Q: The target is a DUF6993 domain-containing protein from Arthrobacter: MAARVKTSLTALGNTTKSPNRGQMMQAMLSAGAVKNTVEVSIDKTPTGLAVDAIQSAARVAKECVIGQVRDGKAAVTVLPVLATDLCFVGDQH

The starting antibody Fv is: VH: EVKLQESGGGLVQPGGSLKLSCATSGFTFSDSFMYWVRQTPEKRLEWVAYILPDGSFTYYPDTVKGRFTISRDNAKNTLYLQMSRLKSEDTAMYYCARDEFFTDFEYWGQGTTVTVSS VL: DIVLTQSPSSLSASLGDTITITCHASQNIAFYLSWYQQKPGNIPKLLIYKAKRLQTGVPSRFSGSGSGTGFTLTISSLQPEDIATYYCQQEGTYPLTFGGGTKLEIK

Folding the sequences together gives this model.
Amino acid sequence: MAARVKTSLTALGNTTKSPNRGQMMQAMLSAGAVKNTVEVSIDKTPTGLAVDAIQSAARVAKECVIGQVRDGKAAVTVLPVLATDLCFVGDQH
Amino acid sequence: EVKLQESGGGLVQPGGSLKLSCATSGFTFSDSFMYWVRQTPEKRLEWVAYILPDGSFTYYPDTVKGRFTISRDNAKNTLYLQMSRLKSEDTAMYYCARDEFFTDFEYWGQGTTVTVSS
Amino acid sequence: DIVLTQSPSSLSASLGDTITITCHASQNIAFYLSWYQQKPGNIPKLLIYKAKRLQTGVPSRFSGSGSGTGFTLTISSLQPEDIATYYCQQEGTYPLTFGGGTKLEIK
Repeated sequence: MAARVKTSLTALGNTTKSPNRGQMMQAMLSAGAVKNTVEVSIDKTPTGLAVDAIQSAARVAKECVIGQVRDGKAAVTVLPVLATDLCFVGDQH
Repeated sequence: EVKLQESGGGLVQPGGSLKLSCATSGFTFSDSFMYWVRQTPEKRLEWVAYILPDGSFTYYPDTVKGRFTISRDNAKNTLYLQMSRLKSEDTAMYYCARDEFFTDFEYWGQGTTVTVSS
Repeated sequence: DIVLTQSPSSLSASLGDTITITCHASQNIAFYLSWYQQKPGNIPKLLIYKAKRLQTGVPSRFSGSGSGTGFTLTISSLQPEDIATYYCQQEGTYPLTFGGGTKLEIK
């Protein structure tokens, strides 16, 4: 999973410096993540300011494959699920 | 109003081919995930194909992989399922279904019947 | 592939009863389970997703519970319109798979 996510987000970053939530979701699904296991972070702070980079995660067992694209550069890490059994704080469905 | 209309079903012999169509209206087709789901005469439900909004990724279970091809024409708001090397176990009612990112709504068409019989 | 086993395969109950239907997954699927209702002659309708979240417009007499490998759909205060076949579906792993269904009849 992590390698496929890295490949997909790298390809996305080559065409888009700061992908939106829909582009991040589609890249995760192109990597073979199951739609309902994917979480995408918010695109604005509670005060309406744009976030620096949107993150996406695919849950695999008790782990989260987390990715982002910042300035066209993809980064992927694997972390355990949170105490809420989710990948991100606050449900972003 | 969201509408999905399947067509192209019929009677076909084993080894034959059919192409199903799903005409859509009442939503932005190019933003939607699209699926084909079938229901057998025994009333079992099976996912058979899945496609991203831009068509860049498709998924098939092993039961149909290599025989079925899902595709879409976003300019015509139409989903397709090309079925080849049909088997008797492919006999079913075939539904197209629509889902979107970030929403709870799922919509199904009324189905088209495929019968594979010698 | 994840096999979902529903119990019972059929059920007969009286109006106003509370009934339960179970779904067992062959592997841990966390909370990625949905319940569908299919009335005779109709298409399937989503009732519950993520094990316990009611879909918009579904009466509160429907409820879901469970996680991991064991899941339950509960229908309280059975109504005549609840005559249907009920399916569980897992959405945690591809391919997406359905249970074999539970046919509910009201006597």

Where do they meet?

A: The site spans helices, strands and loops. Numbering each chain sequentially, VH F101 and F102 in CDR-H3 cover a helical surface around target G22 and M25, while CDR-H2 meets target Q26, L29 and S30. VH D99 forms a salt bridge with target K35, and VL reaches target V34, N36, T37, R59, D85 and L86. All structures and binding outcomes here are computed, with no affinity measurements behind them.

Q: What happens with VH Y50I, VH F102V and VL Y94H together?

A: Predicted binding is reduced against the parent, meaning the best design so far. VH F102 originally touches target R21, G22, M25, V40 and H93, VH Y50 grazes target L29, and VL Y94 rests on target V34. The variant cannot be placed reliably. Lost aromatic surface may matter, but no mutation is isolated.

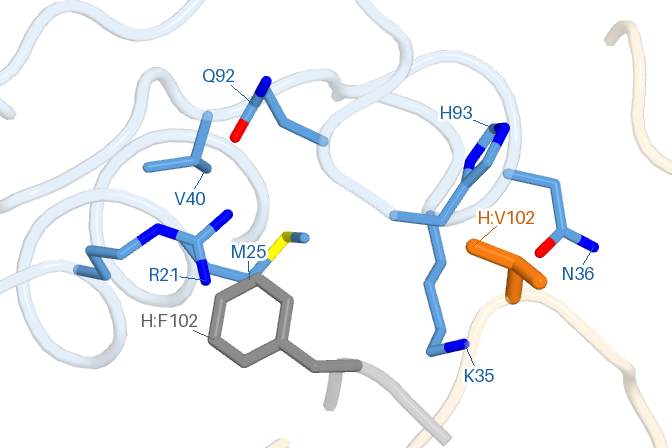
VH F102V, overlaid on the parent's pose, with the old side chain gray, the new orange, and target R21, M25, K35, N36, V40, Q92 and H93 blue. The close-ups each come from a single predicted structure, whose polar contacts are dashed; the text counts only contacts that most of the models share.

Q: And VL A30S, in CDR-L1?

A: It is a poorer predicted binder. The alanine only brushes target R59, and the variant's position is uncertain, so the contacts offer no explanation.

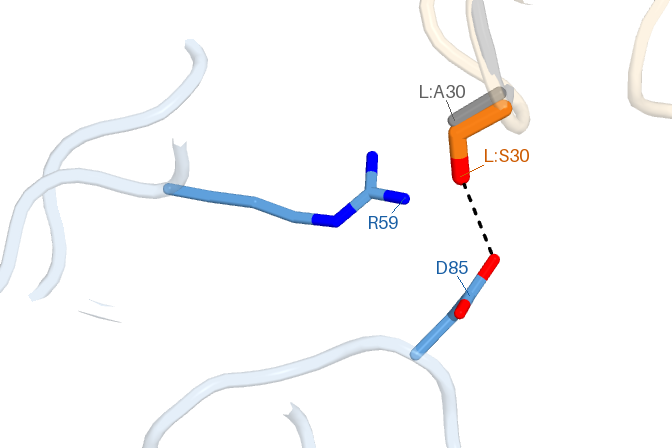
VL A30S beside target R59 and D85.

Q: How about VH F33Y with VL Y32D and R53K?

A: Predicted affinity decreases. In the parent, VH F33 lies against target L29 and K35, VL Y32 covers target N36, T37 and R59, and VL R53 has no stable partner. No dependable arrangement emerges for the variant. Replacing a broad ring with a short acid could cost packing, though the other mutations may contribute.

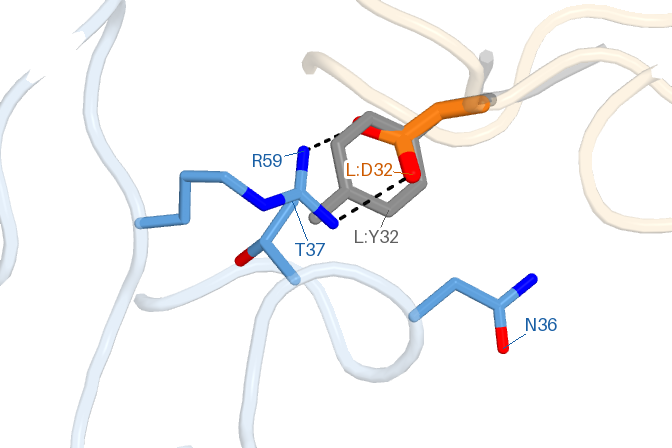
VL Y32D with target N36, T37 and R59.

Q: What does VH F102L do alone?

A: It reduces predicted binding, leaving no trustworthy model of the complex. Leucine is still hydrophobic, which suggests that the patch around target M25 and V40 needs phenylalanine's size or flat shape.

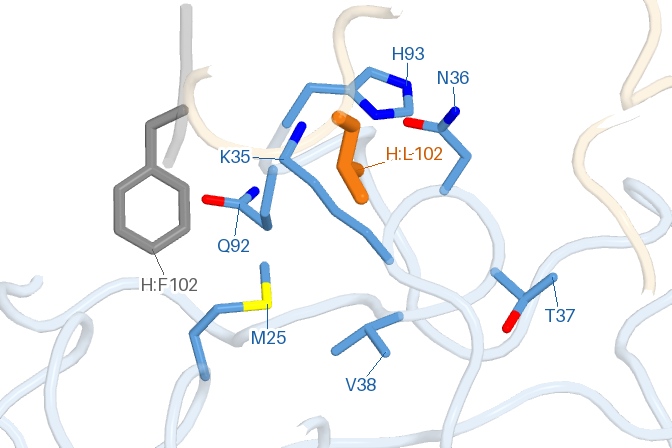
VH F102L, overlaid on the parent's pose, with target M25, K35, N36, T37, V38, Q92 and H93.

Q: What about VH F101E and F105S plus VL R53T?

A: This variant is a poorer predicted binder, with no clear placement. Of the replaced residues, only VH F101 consistently touches the target, at G22, M25, Q26 and L29. A charge plausibly suits that largely nonpolar surface badly, but its effect cannot be separated from the others.

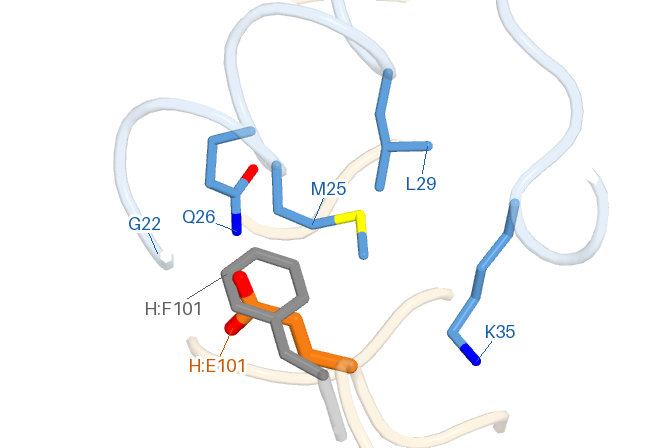
VH F101E with target G22, M25, Q26, L29 and K35.

Q: And VH L52I, in CDR-H2?

A: Predicted binding is improved, and this becomes the parent. Both isomers contact target Q26, L29 and S30. Elsewhere, VH S56 gains a hydrogen bond to target S30 and VH F33 reaches target M25, while VH F101 loses target G22 and Q26. Branching nearer the backbone may settle the loop more favorably.

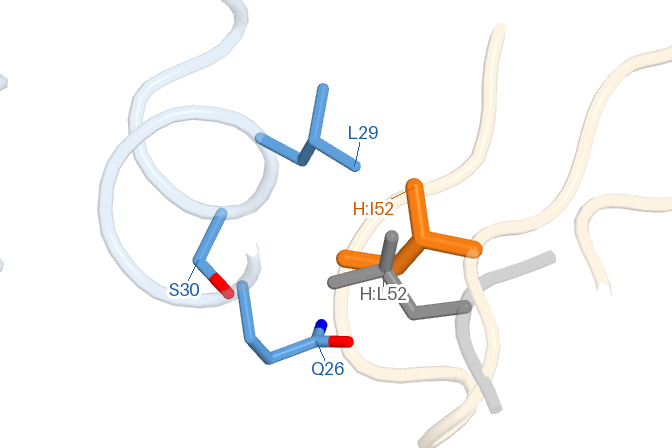
VH L52I against target Q26, L29 and S30.

Q: What comes of VH F33L and E100D with VL F31W?

A: Predicted affinity increases greatly, and all three mutations carry forward. VL W31 keeps target D85 and L86 and adds R59, whose charged group can lie favorably against a large aromatic ring. VH D100 makes a backbone hydrogen bond to target K35, where the glutamate has no lasting contact. VH L33 keeps target L29 and K35 but drops M25. VH F101 recovers its helix contacts, while VH D99 loses packing against target K35. The credit belongs to the combination.

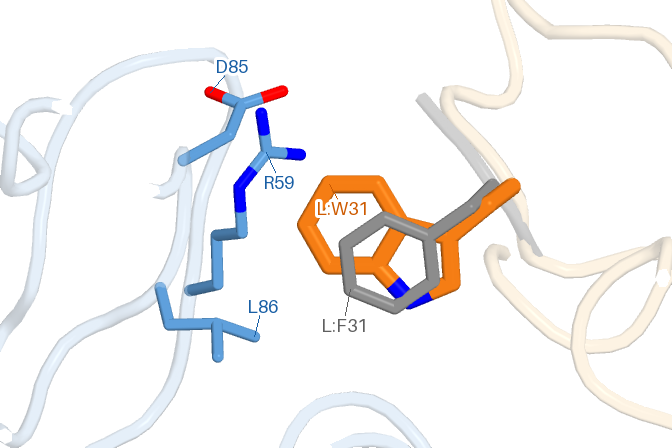
VL F31W with target R59, D85 and L86.

Q: How do VH I52L and D54E fare with VL Y32F?

A: Predicted binding is sharply reduced. The mutated residues keep their partners, and VL F32 even adds target R59. However, hydrogen bonds disappear between VH S56 and target S30, and between VL Y94 and the target A33 backbone. Conservative changes together may displace their neighbors.

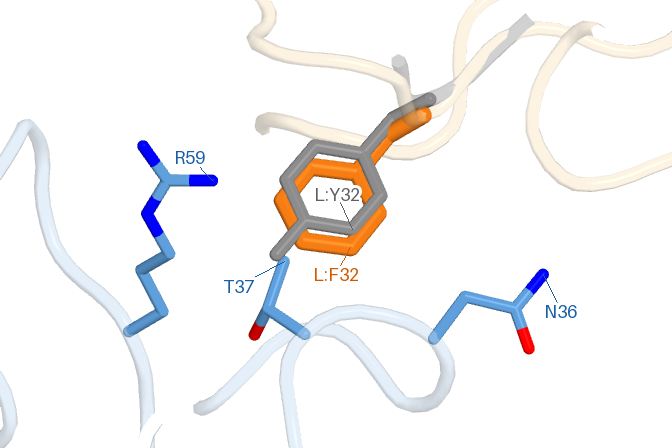
VL Y32F with target N36, T37 and R59.

Q: What does VL A30S do in this parent?

A: It gives a much poorer predicted binder. Serine turns a glancing contact with target R59 into a hydrogen bond, but VH D100 loses its bond to target K35, and VH F101 loses target G22 and Q26. The local gain seems to come at the expense of the wider fit.

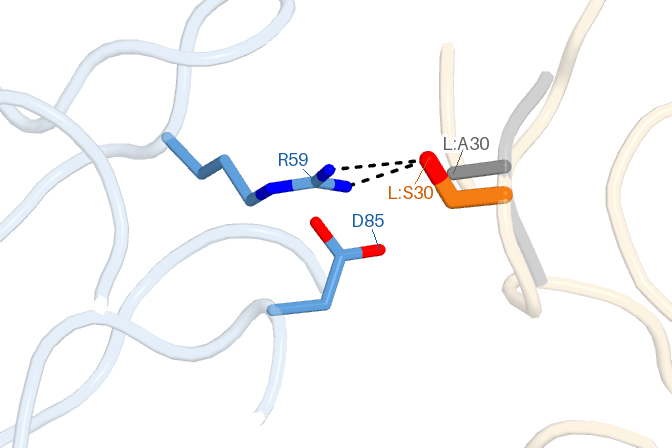
VL A30S near target R59 and D85.

Q: And VH F57W, in CDR-H2?

A: Predicted affinity decreases steeply. The larger ring touches target S30 as well as G32, and VH D54 adds a backbone hydrogen bond to target Q26. Yet VH S56 and D100 lose their bonds to target S30 and K35, and VH F101 leaves target G22. Tryptophan may crowd this spot.

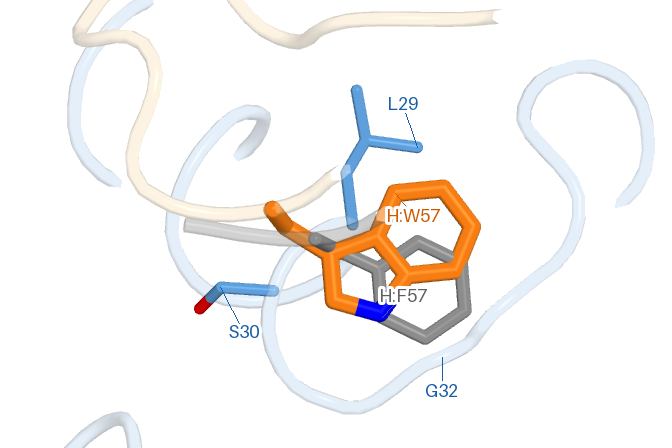
VH F57W with target L29, S30 and G32.

Q: What about VH F102T?

A: Predicted binding is greatly reduced. Phenylalanine spans target R21, G22, M25 and V40, whereas threonine holds no persistent contact. VH D54 and F101 also lose packing. As with leucine, the missing ring is the likely cause.

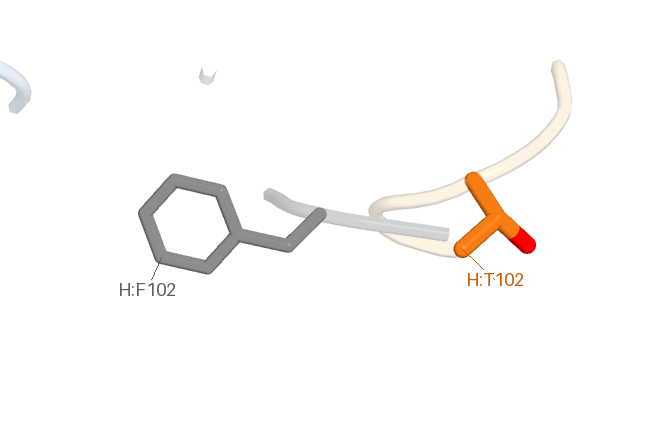
VH F102T, with the parent overlaid on the new pose and no target residue close enough to draw.

Q: How does VH T58I, in CDR-H2, compare?

A: It is a better predicted binder and becomes the parent. Neither side chain steadily touches the target, and VL E91 loses its packing against target N36, so the contacts do not explain the gain.

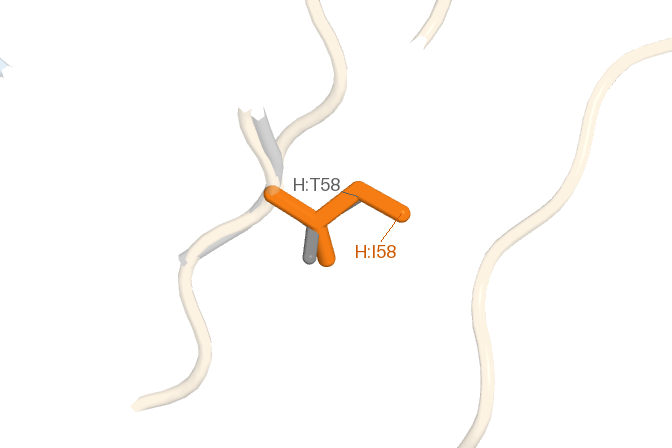
VH T58I, with no target residue near enough to show.

Q: And VH F57I?

A: Predicted affinity decreases markedly. Isoleucine touches target S30 instead of G32. VH S56 loses its hydrogen bond, and VH D54 and F101 shed contacts, although VL E91 regains packing. Both isoleucine and tryptophan here reach target S30, possibly disturbing its bond to VH S56.

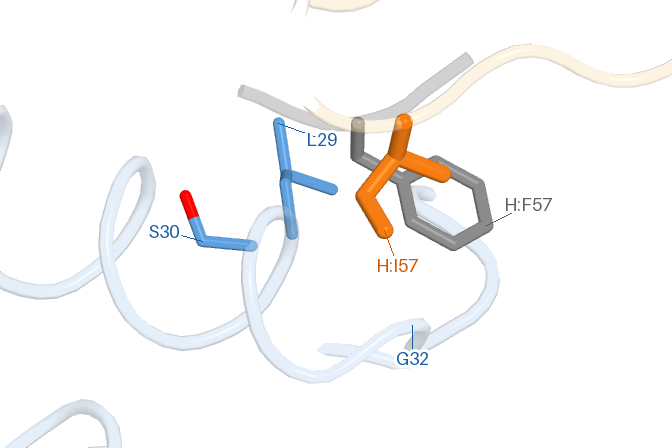
VH F57I with target L29, S30 and G32.

Q: What happens with VH I52L and F101I plus VL Y32L?

A: The result is a far poorer predicted binder. Both leucines retain their positions' contacts, but VH I101 misses target G22. VH D54 also lets go of target Q26, and VH F102 of target V40. Smaller side chains may loosen the fit, though the individual effects are unresolved.

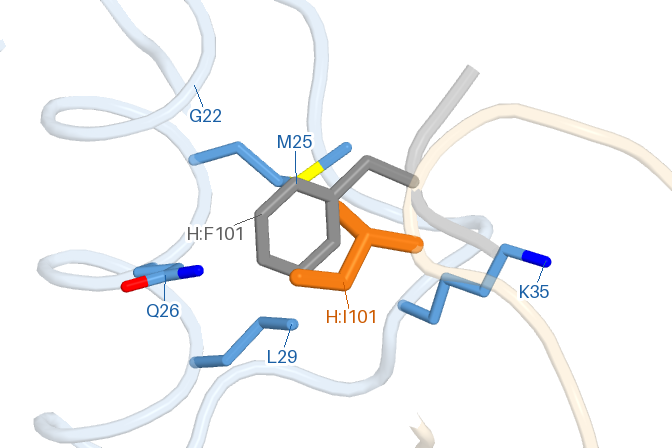
VH F101I with target G22, M25, Q26, L29 and K35.

Q: How about VL Y94W, in CDR-L3?

A: Predicted binding is essentially unchanged, so tyrosine stays. Either ring rests on target V34, while the hydrogen bond moves from the backbone of target A33 to that of G32. Both aromatic donors appear to serve.

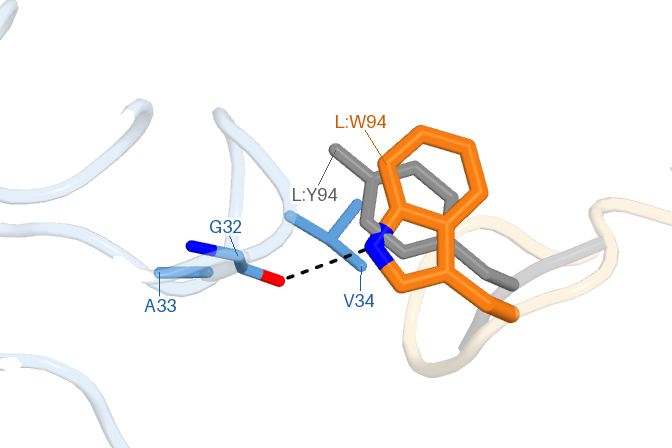
VL Y94W with target G32, A33 and V34.

Q: And VL E91D, in the same loop?

A: Predicted affinity stays about level, and the parent is kept. The shorter acid preserves the hydrogen bond to target N36 and also nestles against it, suggesting that either length fits.

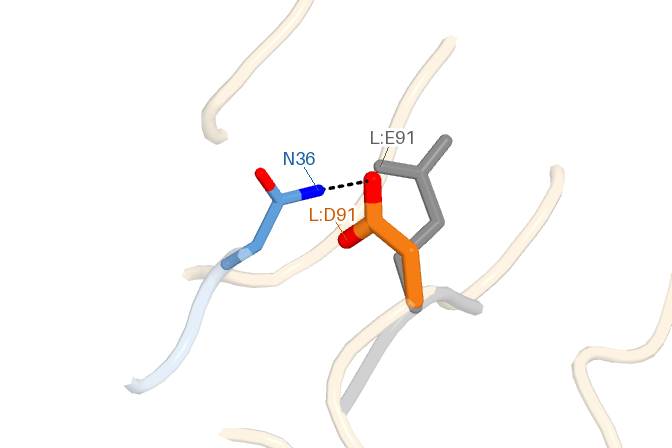
VL E91D beside target N36.

Q: What does VH F101V do?

A: Predicted binding is strongly reduced. Valine retains target M25 but loses G22, Q26 and L29, and VL Y94 loses its bond to target A33. A small hydrophobic side chain apparently cannot span this helical face.

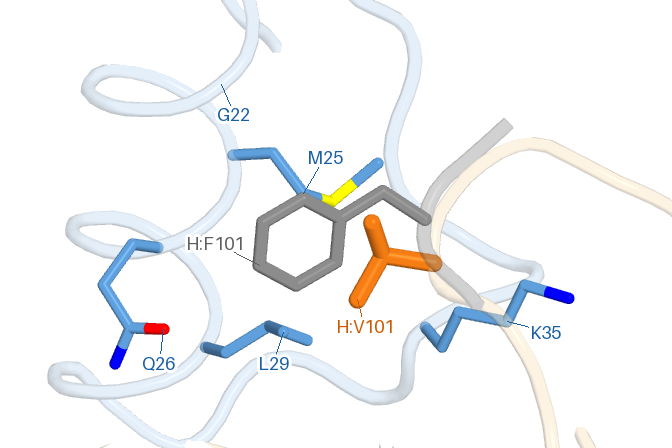
VH F101V with target G22, M25, Q26, L29 and K35.

Q: Which design is best overall?

A: The one carrying VH F33L, L52I, T58I and E100D with VL F31W. It is a far better predicted binder than the start, with a confidently modelled interface: VH: EVKLQESGGGLVQPGGSLKLSCATSGFTFSDSLMYWVRQTPEKRLEWVAYIIPDGSFIYYPDTVKGRFTISRDNAKNTLYLQMSRLKSEDTAMYYCARDDFFTDFEYWGQGTTVTVSS VL: DIVLTQSPSSLSASLGDTITITCHASQNIAWYLSWYQQKPGNIPKLLIYKAKRLQTGVPSRFSGSGSGTGFTLTISSLQPEDIATYYCQQEGTYPLTFGGGTKLEIK

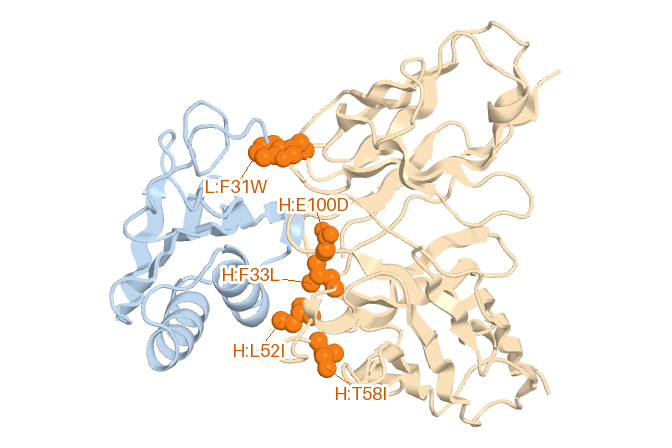
The whole final complex, with the target pale blue, the binder pale orange and side chains that differ from the start as orange spheres.

Q: What does this target want from a binder?

A: The predictions favor phenylalanines at VH 101 and 102 over the surface around target M25, isoleucine at VH 52 against target L29 and S30, and phenylalanine at VH 57 over target G32. They favor VL W31 near target R59 and L86 in combination with VH L33 and D100, and, for unclear reasons, VH I58.

Polar partners complete the modelled site: VH D54 for target Q26, VH S56 for target S30, VH D99 for target K35, and VL R53 for target D91. VL 91 accepts either acid, and VL 94 tyrosine or tryptophan.

The predictions argue against shrinking the CDR-H3 rings, resizing VH F57 or placing serine at VL 30. Keeping VL Y32 looks prudent, though it changes only in combinations. Above all, they discourage gaining a local contact while losing those around it.